# Editing a minibinder against a VOC domain-containing protein

This site on a VOC domain-containing protein from Alphaproteobacteria poses a mixed chemical problem. Arginines and glutamates, which are costly to strip of water, lie beside small nonpolar residues and a tryptophan. A binder must cover the nonpolar surface while leaving the charges solvated or paired.

Target sequence: MPTGTIEHANITVTRPERSAELLKQLLGWEVRWQGQSQLGGDTIHVGAPGDGAAYIALYTNAEVQAEKDRRYAKGQPLNHIGLLVDDIAAAEQVVVAAGLEPFGHDDYEPGKRFYFFDWDGIEFEIVSYSD

Starting minibinder, 71 residues: GKGNKTLTKKERKKAIRVVAASLLFFSDDEPTPKSLAEYAEIAKTYDDSELDYRYKAAQYSAEKSIDLINQ

In silico complex, binder last:
């Protein structure tokens, strides 16, 4: 049986602390590590509790900070990152409270979902299969 | 969802401050007493139910804004 999983995604953001706090509130994740990147910037790793659990690396550097309105083009090269949650209504409350705008709500078997762009133009899909 | 919630004057004043700080934390704005006051004006536009809803979500992010202002 294959045993591979997604180990992490690494994304570039203007303020890793802001993105980390959003992910902590959406997913119940925690900061595992933060420090200087070999690329000359700073990184925060936010992931589920436990050894080997998946995480998101949030990278920034001085160039990114200076371009506060920087955004990735939608759908190139990434469409979105999907995040599974137990309580999609609570997750939507978190997104709205963070000043972000949910869209694309779909209550379609096998689950419910909505999307949002974060402050840096990164699209997230929030999905729940817990009716 | 919003329910039918009524806040006392004291509860509403506290919720405005906390929600404003949270809005500021997630914004691109520099965390200062001035920018906090600007977000307080936005929070004042929410009715009691909306304000209470946002207040319950806001506590971690509000604390972070206050920490940054005090640096």
């Amino acid at each position: 049986m294959p045993t591979g999983t997604i180990e992490h995604a690494n994304i570039t953001v203007t303020r890793p602390e802001r993105s980390a706090e959003l992910l902590k509130q959406l997913l119940g994740w925690e900061v595992r590590w933060q420090g200087q990147s070999q690329l000359g910037g700073d990184t925060i790793h936010v992931g589920a509790p436990g050894d080997g659990a998946a995480y998101i690396a949030l990278y920034t550097n001085a160039e990114v900070q200076a371009e506060k309105d920087r955004r990735y083009a939608k759908g190139q090269p990434l469409n979105h990152i999907g995040l599974l949650v137990d309580d999609i209504a609570a997750a939507e409350q978190v997104v709205v409270a963070a000043g972000l705008e949910p869209f694309g709500h779909d209550d379609y078997e096998p689950g419910k979902r909505f999307y949002f762009f974060d402050w840096d133009g990164i699209e997230f899909e929030i999905v729940s299969y817990s009716d | 969802g919003k329910g039918n919630k009524t806040l006392t004057k004291k509860e509403r004043k506290k919720a405005i401050r906390v929600v404003a700080a949270s809005l500021l934390f997630f914004s691109d704005d520099e965390p200062t007493p001035k920018s906090l006051a600007e977000y307080a004006e936005i929070a004042k536009t929410y009715d009691d139910s909306e304000l209470d809803y946002r207040y319950k979500a806001a506590q971690y992010s509000a604390e972070k804004s206050i920490d940054l202002i005090n640096q």

All structures and binding changes here are computed, and none is confirmed by measurement.

Initially, the binder's Phe25 and Phe26 (helix 1) and Ser27 and Asp28 (the following loop) gather around target Arg15 and Arg18, while Tyr53 and Tyr60 (helix 3) rest on target Gln93 and Glu21, respectively. Each variant is made from the best design so far, the incumbent, and compared with it.

## 1. R54K

Binder Arg54, in helix 3, grazes target Val96 and Ala97. Here R54K is examined, and predicted binding is essentially unaffected, so the starting design stays. Lysine cannot be placed reliably, but it may substitute adequately because it is also long and positively charged.

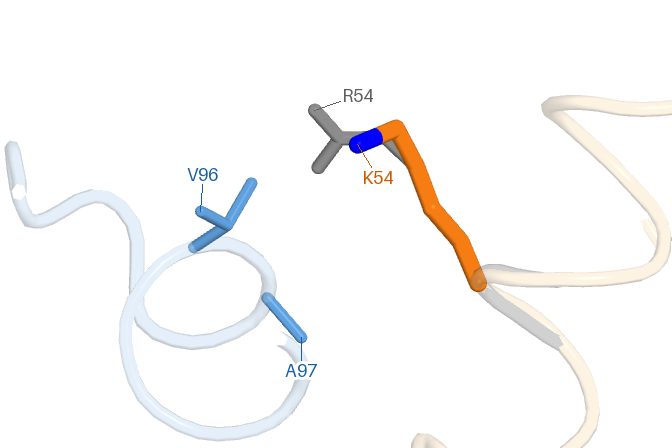
R54K laid onto the earlier pose near target Val96 and Ala97, with the old side chain gray, the new one orange and target residues blue. These views use one predicted model apiece and draw its polar contacts as dashes; the text goes by what most predictions agree on, which may be fewer bonds.

## 2. S61H

Ser61, in the binder's helix 3, lightly touches target Glu21 and Gln25. Our calculations indicate that S61H disfavors complex formation. No dependable pose emerges, though an imidazole ring may be too bulky where a small hydroxyl fits.

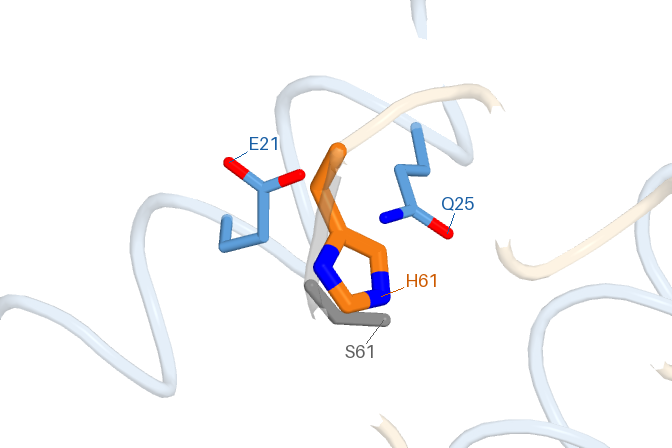
S61H laid onto the earlier pose, beside target Glu21 and Gln25.

## 3. F26V

Binder Phe26 lies against target Arg18, Glu21, Ala98 and Trp119, and its backbone hydrogen-bonds to Arg18 and Trp119. In predicted binding, the F26V variant underperforms the incumbent. Its pose is uncertain, but short, branched valine probably cannot span the surface that the ring covers.

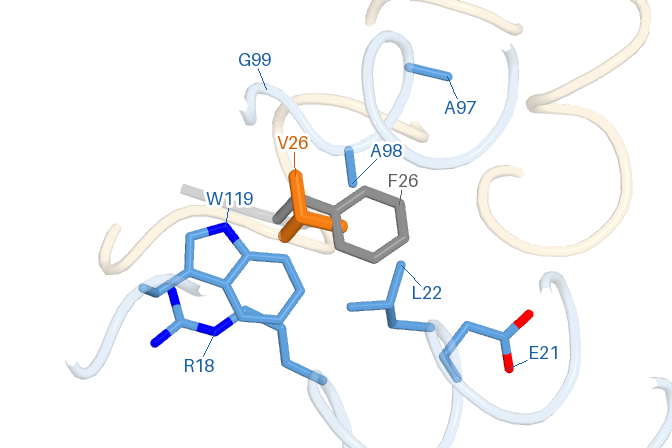
F26V among target Arg18, Glu21, Ala98 and Trp119.

## 4. F25W, F26L and Y60Q

Three binder aromatics change together. Phe25 contacts target Glu17, Arg18 and Glu21 and hydrogen-bonds through its backbone to Arg15, Phe26 lies by target Arg18 and Trp119, and Tyr60 leans on target Glu21. Put simply, these edits are predicted to make the binder stick less tightly. The new side chains have no reliable placement, and this variant cannot separate their effects.

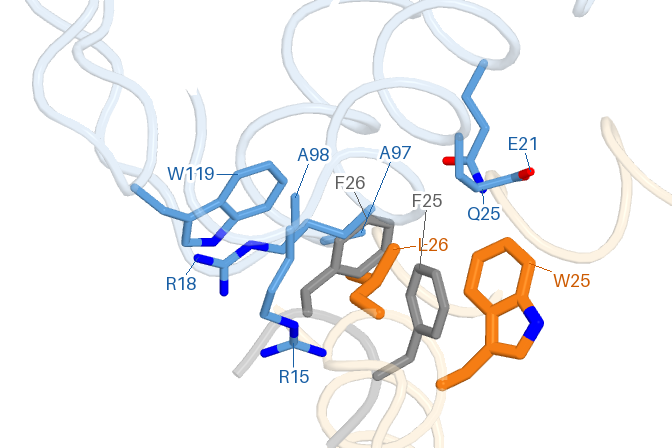
F26L and F25W with target Arg15, Arg18, Glu21 and Trp119.

## 5. F26L

This edit replaces only the binder ring that meets target Arg18, Glu21, Ala98 and Trp119. The F26L variant shows poorer predicted binding and has no trustworthy pose. Leucine is nonpolar and larger than valine, so the two results suggest that hydrophobicity is insufficient without a broad, flat ring.

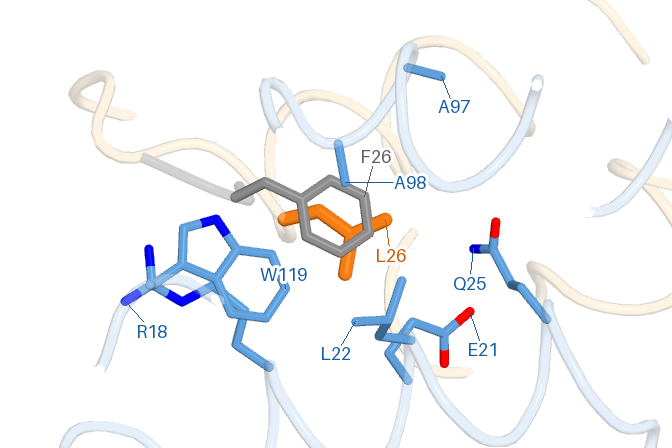
F26L beside target Arg18, Glu21, Ala98 and Trp119.

## 6. S22V, L23F and F26D

In binder helix 1, Ser22 has no steady target contact, Leu23 brushes target Ala97, and Phe26 sits against target Arg18, Glu21, Ala98 and Trp119. For this variant, we'd expect binding to be weaker than the incumbent's. Its geometry is unresolved. Aspartate would remove the ring and bring negative charge near target Glu21, a plausible cost, although the other edits may contribute.

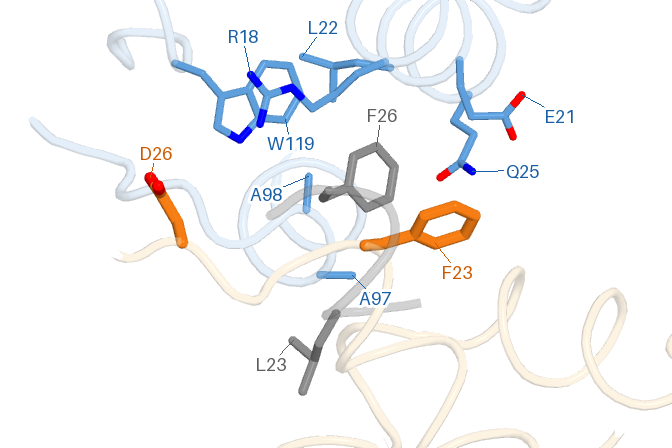
F26D and L23F laid onto the earlier pose, near target Arg18, Glu21, Ala97 and Trp119.

## 7. F25W

Binder Phe25 covers target Glu17, Arg18 and Glu21, with its backbone hydrogen-bonded to Arg15. Here F25W is examined alone. Predicted binding is greatly enhanced, and the variant becomes the incumbent.

Trp25 keeps the same partners. Elsewhere, binder Ser22 gains a hydrogen bond to the backbone of target Ala97, and binder Tyr53 gains a backbone hydrogen bond to target Gln93 and packing against Val96. The larger indole may cover the aliphatic stems of the charged residues more fully and settle both helices. In hindsight, the loss in variant 4 probably involves its other edits.

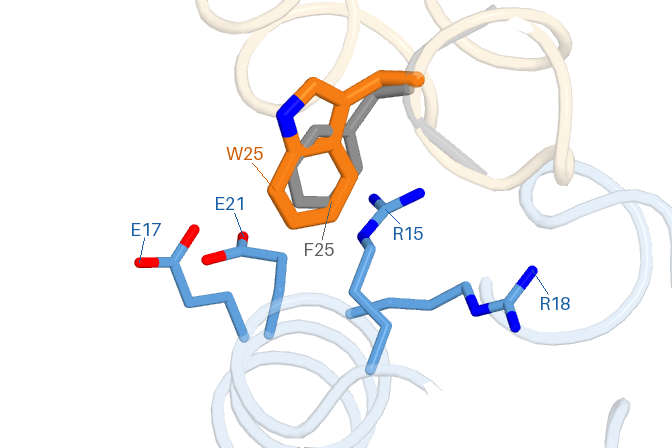
F25W against target Arg15, Glu17, Arg18 and Glu21.

## 8. K64R

In the incumbent, Lys64 of helix 3 rests on target Glu21. The K64R variant's modelled binding underperforms the incumbent's by a wide margin. Arg64 only skims target Glu17. The hydrogen bonds from binder Ser22 and Tyr53 disappear, as does the packing of binder Ala57 on target Val94. Charge is conserved, so the broad guanidinium group may simply fit poorly.

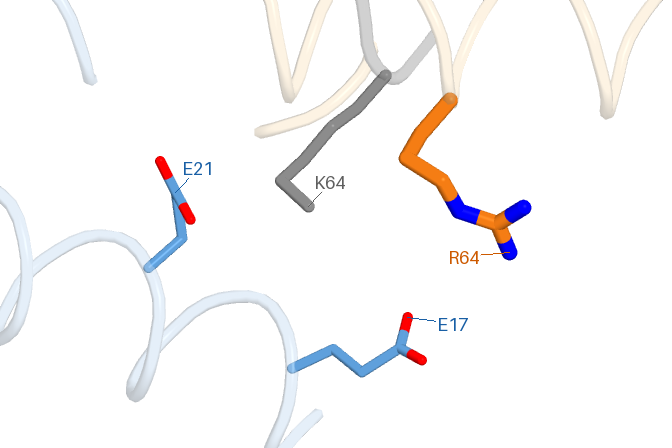
K64R near target Glu17 and Glu21.

## 9. L23M, F26Y and R54Q

Binder Leu23 grazes target Ala97 and Gly99, and Phe26 holds its place by target Arg18 and Trp119. Binder Arg54 lies against target Val96 and hydrogen-bonds to its backbone. Put simply, the three edits are expected to loosen binding.

Tyr26 keeps the ring's packing but loses the backbone bond to Trp119, Met23 brushes Ala97, and Gln54 trades Val96 for Ala97. Binder Ser22 and Tyr53 lose their hydrogen bonds, and Tyr53 exchanges target Val96 for Ala90. The lost bonds may explain the decline, but no edit is isolated.

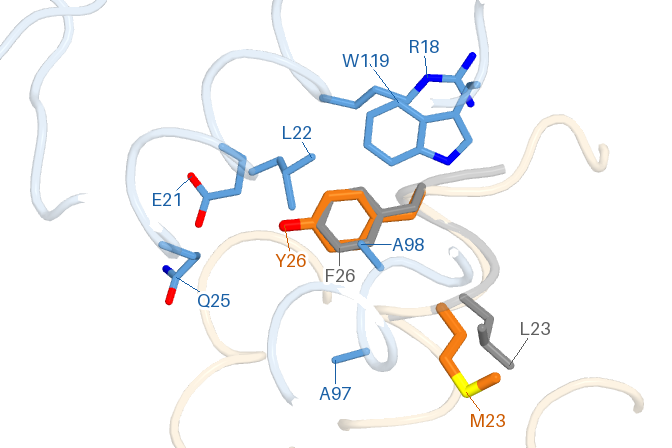
F26Y and L23M with target Arg18, Ala97, Ala98 and Trp119.

## 10. E50S, R54I and K64H

Along binder helix 3, Glu50 just reaches target Val96, Arg54 packs and hydrogen-bonds there, and Lys64 meets target Glu21. This variant shows much poorer computed binding.

Ser50 grazes target Gln93, Ile54 contacts Gln93 and Ala97, and His64 has no steady partner. Helix 1 gains some packing, but binder Tyr53 loses its hydrogen bond and exchanges target Val96 for Ala90. New nonpolar contacts apparently do not compensate for replacing these charged residues.

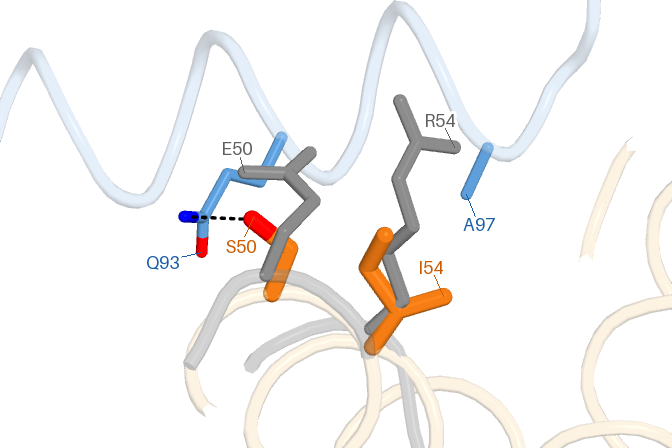
R54I and E50S near target Gln93 and Ala97, with the old binder laid onto the new pose.

## 11. R54H

Only binder Arg54 changes, the residue that hydrogen-bonds to the backbone of target Val96. For R54H, we'd expect far weaker binding than the incumbent's. His54 settles on target Gln93 and Ala97, while binder Tyr53 loses its bond to Gln93 and binder Ala57 leaves target Val94. Histidine, shorter and mostly neutral, probably lacks the reach or charge that suits this position.

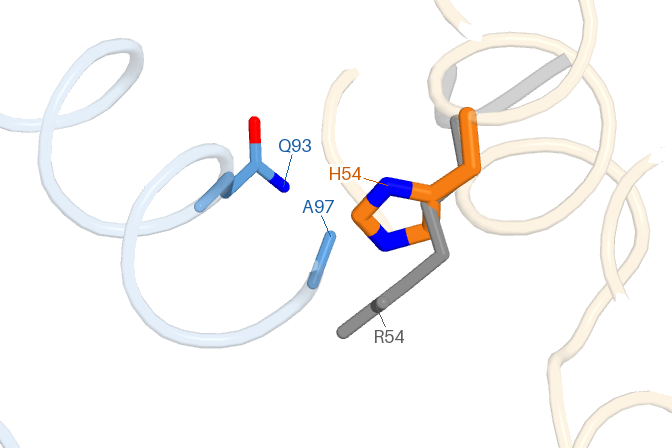
R54H beside target Gln93 and Ala97, with the old binder laid onto the new pose.

## 12. E50S

Binder Glu50 makes only glancing contact with target Val96. When E50S is examined alone, predicted binding is sharply diminished. Ser50 has no steady target contact, and binder Tyr53 and Ala57 lose the same interactions as in variant 11. The old residue's slight contact does not explain so large an effect. Glu50 might help position Arg54, one helical turn away.

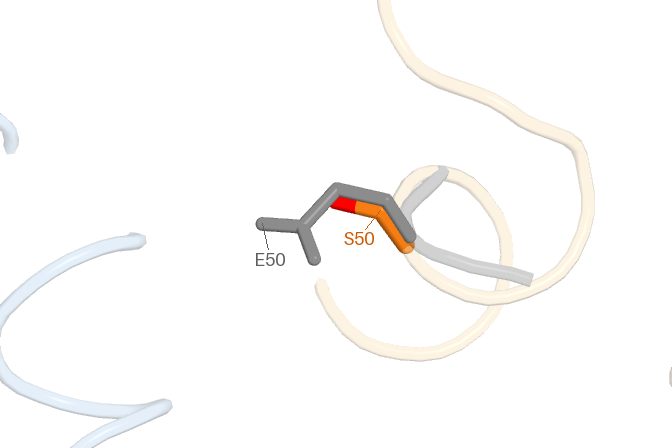
E50S with the old binder laid onto the new pose and no target residue close enough to draw.

## 13. K64E

This edit reverses the charge of binder Lys64, which lies against target Glu21. Our calculations indicate that K64E strongly disfavors complex formation. Glu64 makes no lasting contact, plausibly because target Glu17 and Glu21 repel it. Together with K64R, this suggests that both charge and shape matter here.

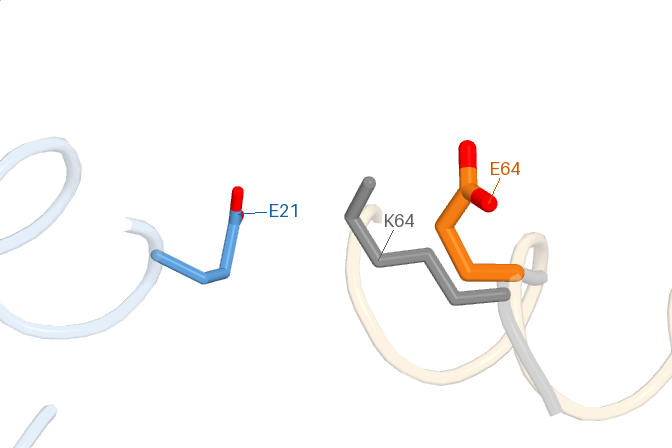
K64E near target Glu21.

## 14. L23M, F26Y and K56L

Binder Leu23 skims target Ala97 and Gly99, Phe26 contacts target Arg18, Glu21, Ala98 and Trp119, and Lys56 in helix 3 brushes target Gln93. In predicted binding, this variant outperforms the incumbent, and all three edits are carried forward with F25W.

Neither Met23 nor Leu56 touches the target steadily. Tyr26 packs against Arg18, Ala98 and Trp119 and keeps only its backbone bond to Arg18. Binder Tyr60 gains a hydrogen bond to target Glu17, and Arg54 gains packing on target Ala97. Binder Ser22 and Tyr53 lose their hydrogen bonds, and Tyr53 leaves target Val96, so those contacts appear dispensable. Variant 9 shares L23M and F26Y, so the difference may come from keeping Arg54, adding helix-favoring Leu56, or both.

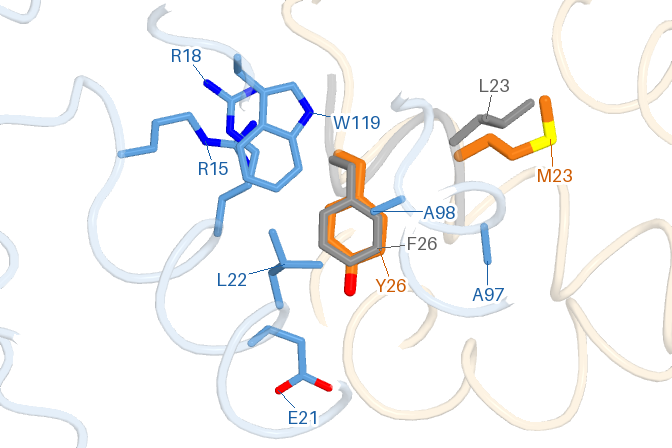
F26Y and L23M among target Arg18, Ala97, Ala98 and Trp119.

## 15. P33E, S35A and R54Q

Pro33 and Ser35, in binder helix 2, have no steady target contact, while Arg54 now rests on target Ala97. Put simply, these edits are predicted to make the binder stick far less tightly. No reliable pose results. Losing arginine could weaken the interface directly, and the helix 2 edits could alter the binder's fold.

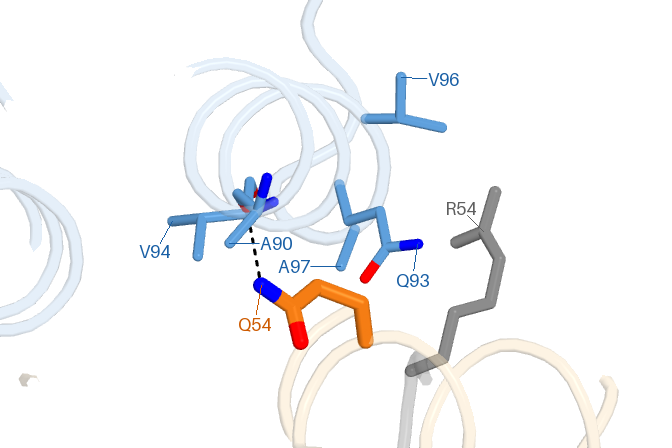
R54Q with target Gln93, Val96 and Ala97.

## 16. G1K, R54E and K64R

The binder's terminal Gly1 grazes target Gln93, Arg54 contacts target Ala97, and Lys64 now forms a salt bridge with target Glu17. The variant shows much poorer predicted binding, and its placement is uncertain. Reversing the charge at 54 and disturbing the salt bridge are both plausible costs, but cannot be separated from each other or from G1K.

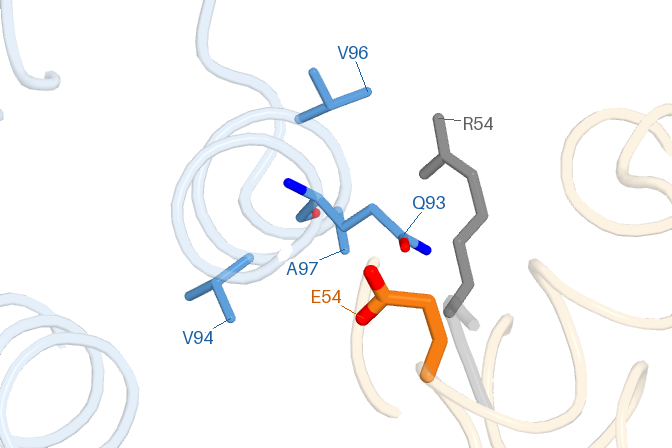
R54E near target Gln93, Val94, Val96 and Ala97.

## 17. Y53I

Binder Tyr53 lies against target Gln93. For Y53I, we'd expect binding to be far weaker than the incumbent's. Ile53 still contacts Gln93, so the contacts alone do not explain the loss. A flat ring may cover the glutamine better than a branched aliphatic chain does.

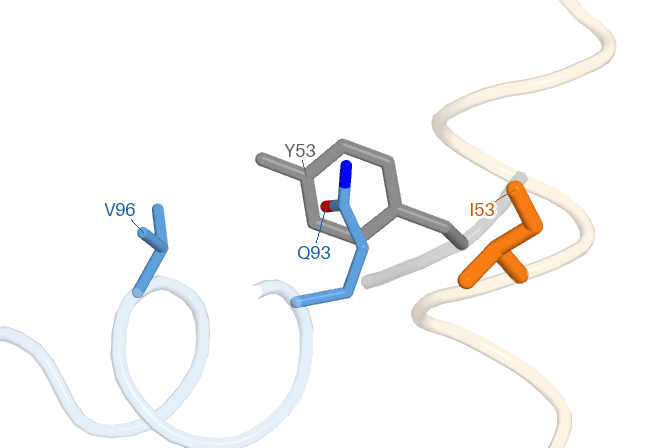
Y53I beside target Gln93 and Val96.

## 18. R54Q

Binder Arg54 leans on target Ala97. Here R54Q is examined alone, and modelled binding is greatly diminished.

The pose shifts. Gln54 hydrogen-bonds to target Gln93 and packs against Gln93, Val96 and Ala97. Binder Tyr26 adds contacts with target Arg15 and Glu21, and Tyr53 adds one with target Ala90. These gains do not explain the decline, which may reflect the loss of a long, positive side chain. The result also suggests that R54Q contributes to the losses in variants 9 and 15.

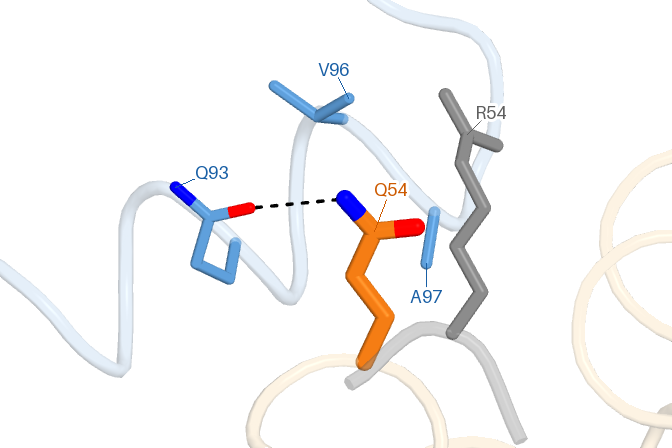
R54Q against target Gln93, Val96 and Ala97.

## What this target wants from a binder

The best design is variant 14, carrying L23M, F25W, F26Y and K56L. Its predicted binding is far better than the starting design's, and its interface is modelled with confidence.

Final sequence: GKGNKTLTKKERKKAIRVVAASMLWYSDDEPTPKSLAEYAEIAKTYDDSELDYRYLAAQYSAEKSIDLINQ

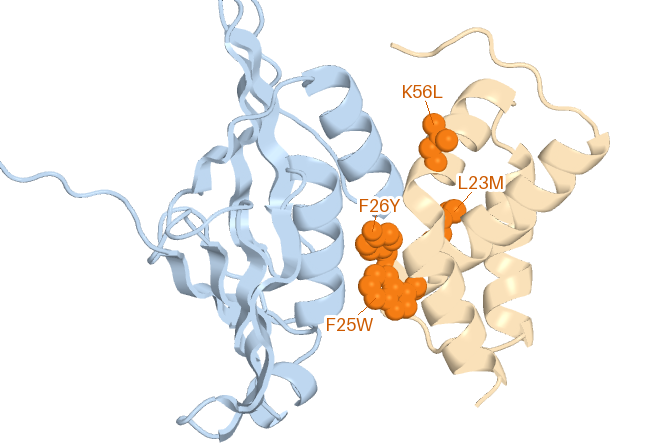
The final complex, with the target pale blue, the binder pale orange and side chains that differ from the start as orange spheres.

The predictions favor two aromatic residues at the end of binder helix 1. Tryptophan at 25, the only edit shown to help on its own, covers target Glu17, Arg18 and Glu21. Phenylalanine or tyrosine at 26 lies against target Arg18, Ala98 and Trp119. In the adjoining loop, which is never edited, the backbone of Ser27 hydrogen-bonds to target Arg15 and Asp28 pairs with target Arg18.

On binder helix 3, they favor tyrosine at 53 against target Gln93, a long positive side chain at 54 near target Val96 and Ala97, and lysine at 64 opposite target Glu17. Arginine is the best-supported choice at 54, since lysine is tested only in the starting design. Tyr60 bridges target Glu17 and Glu21, and Glu50 and Ser61 are worth keeping despite their slight contacts.

The predictions argue against aliphatic residues at binder position 26, isoleucine at 53, neutral replacements at 54, histidine at 61, and arginine or glutamate at 64. Acidic residues at 26 and 54 also look unfavorable, though they appear only alongside other edits.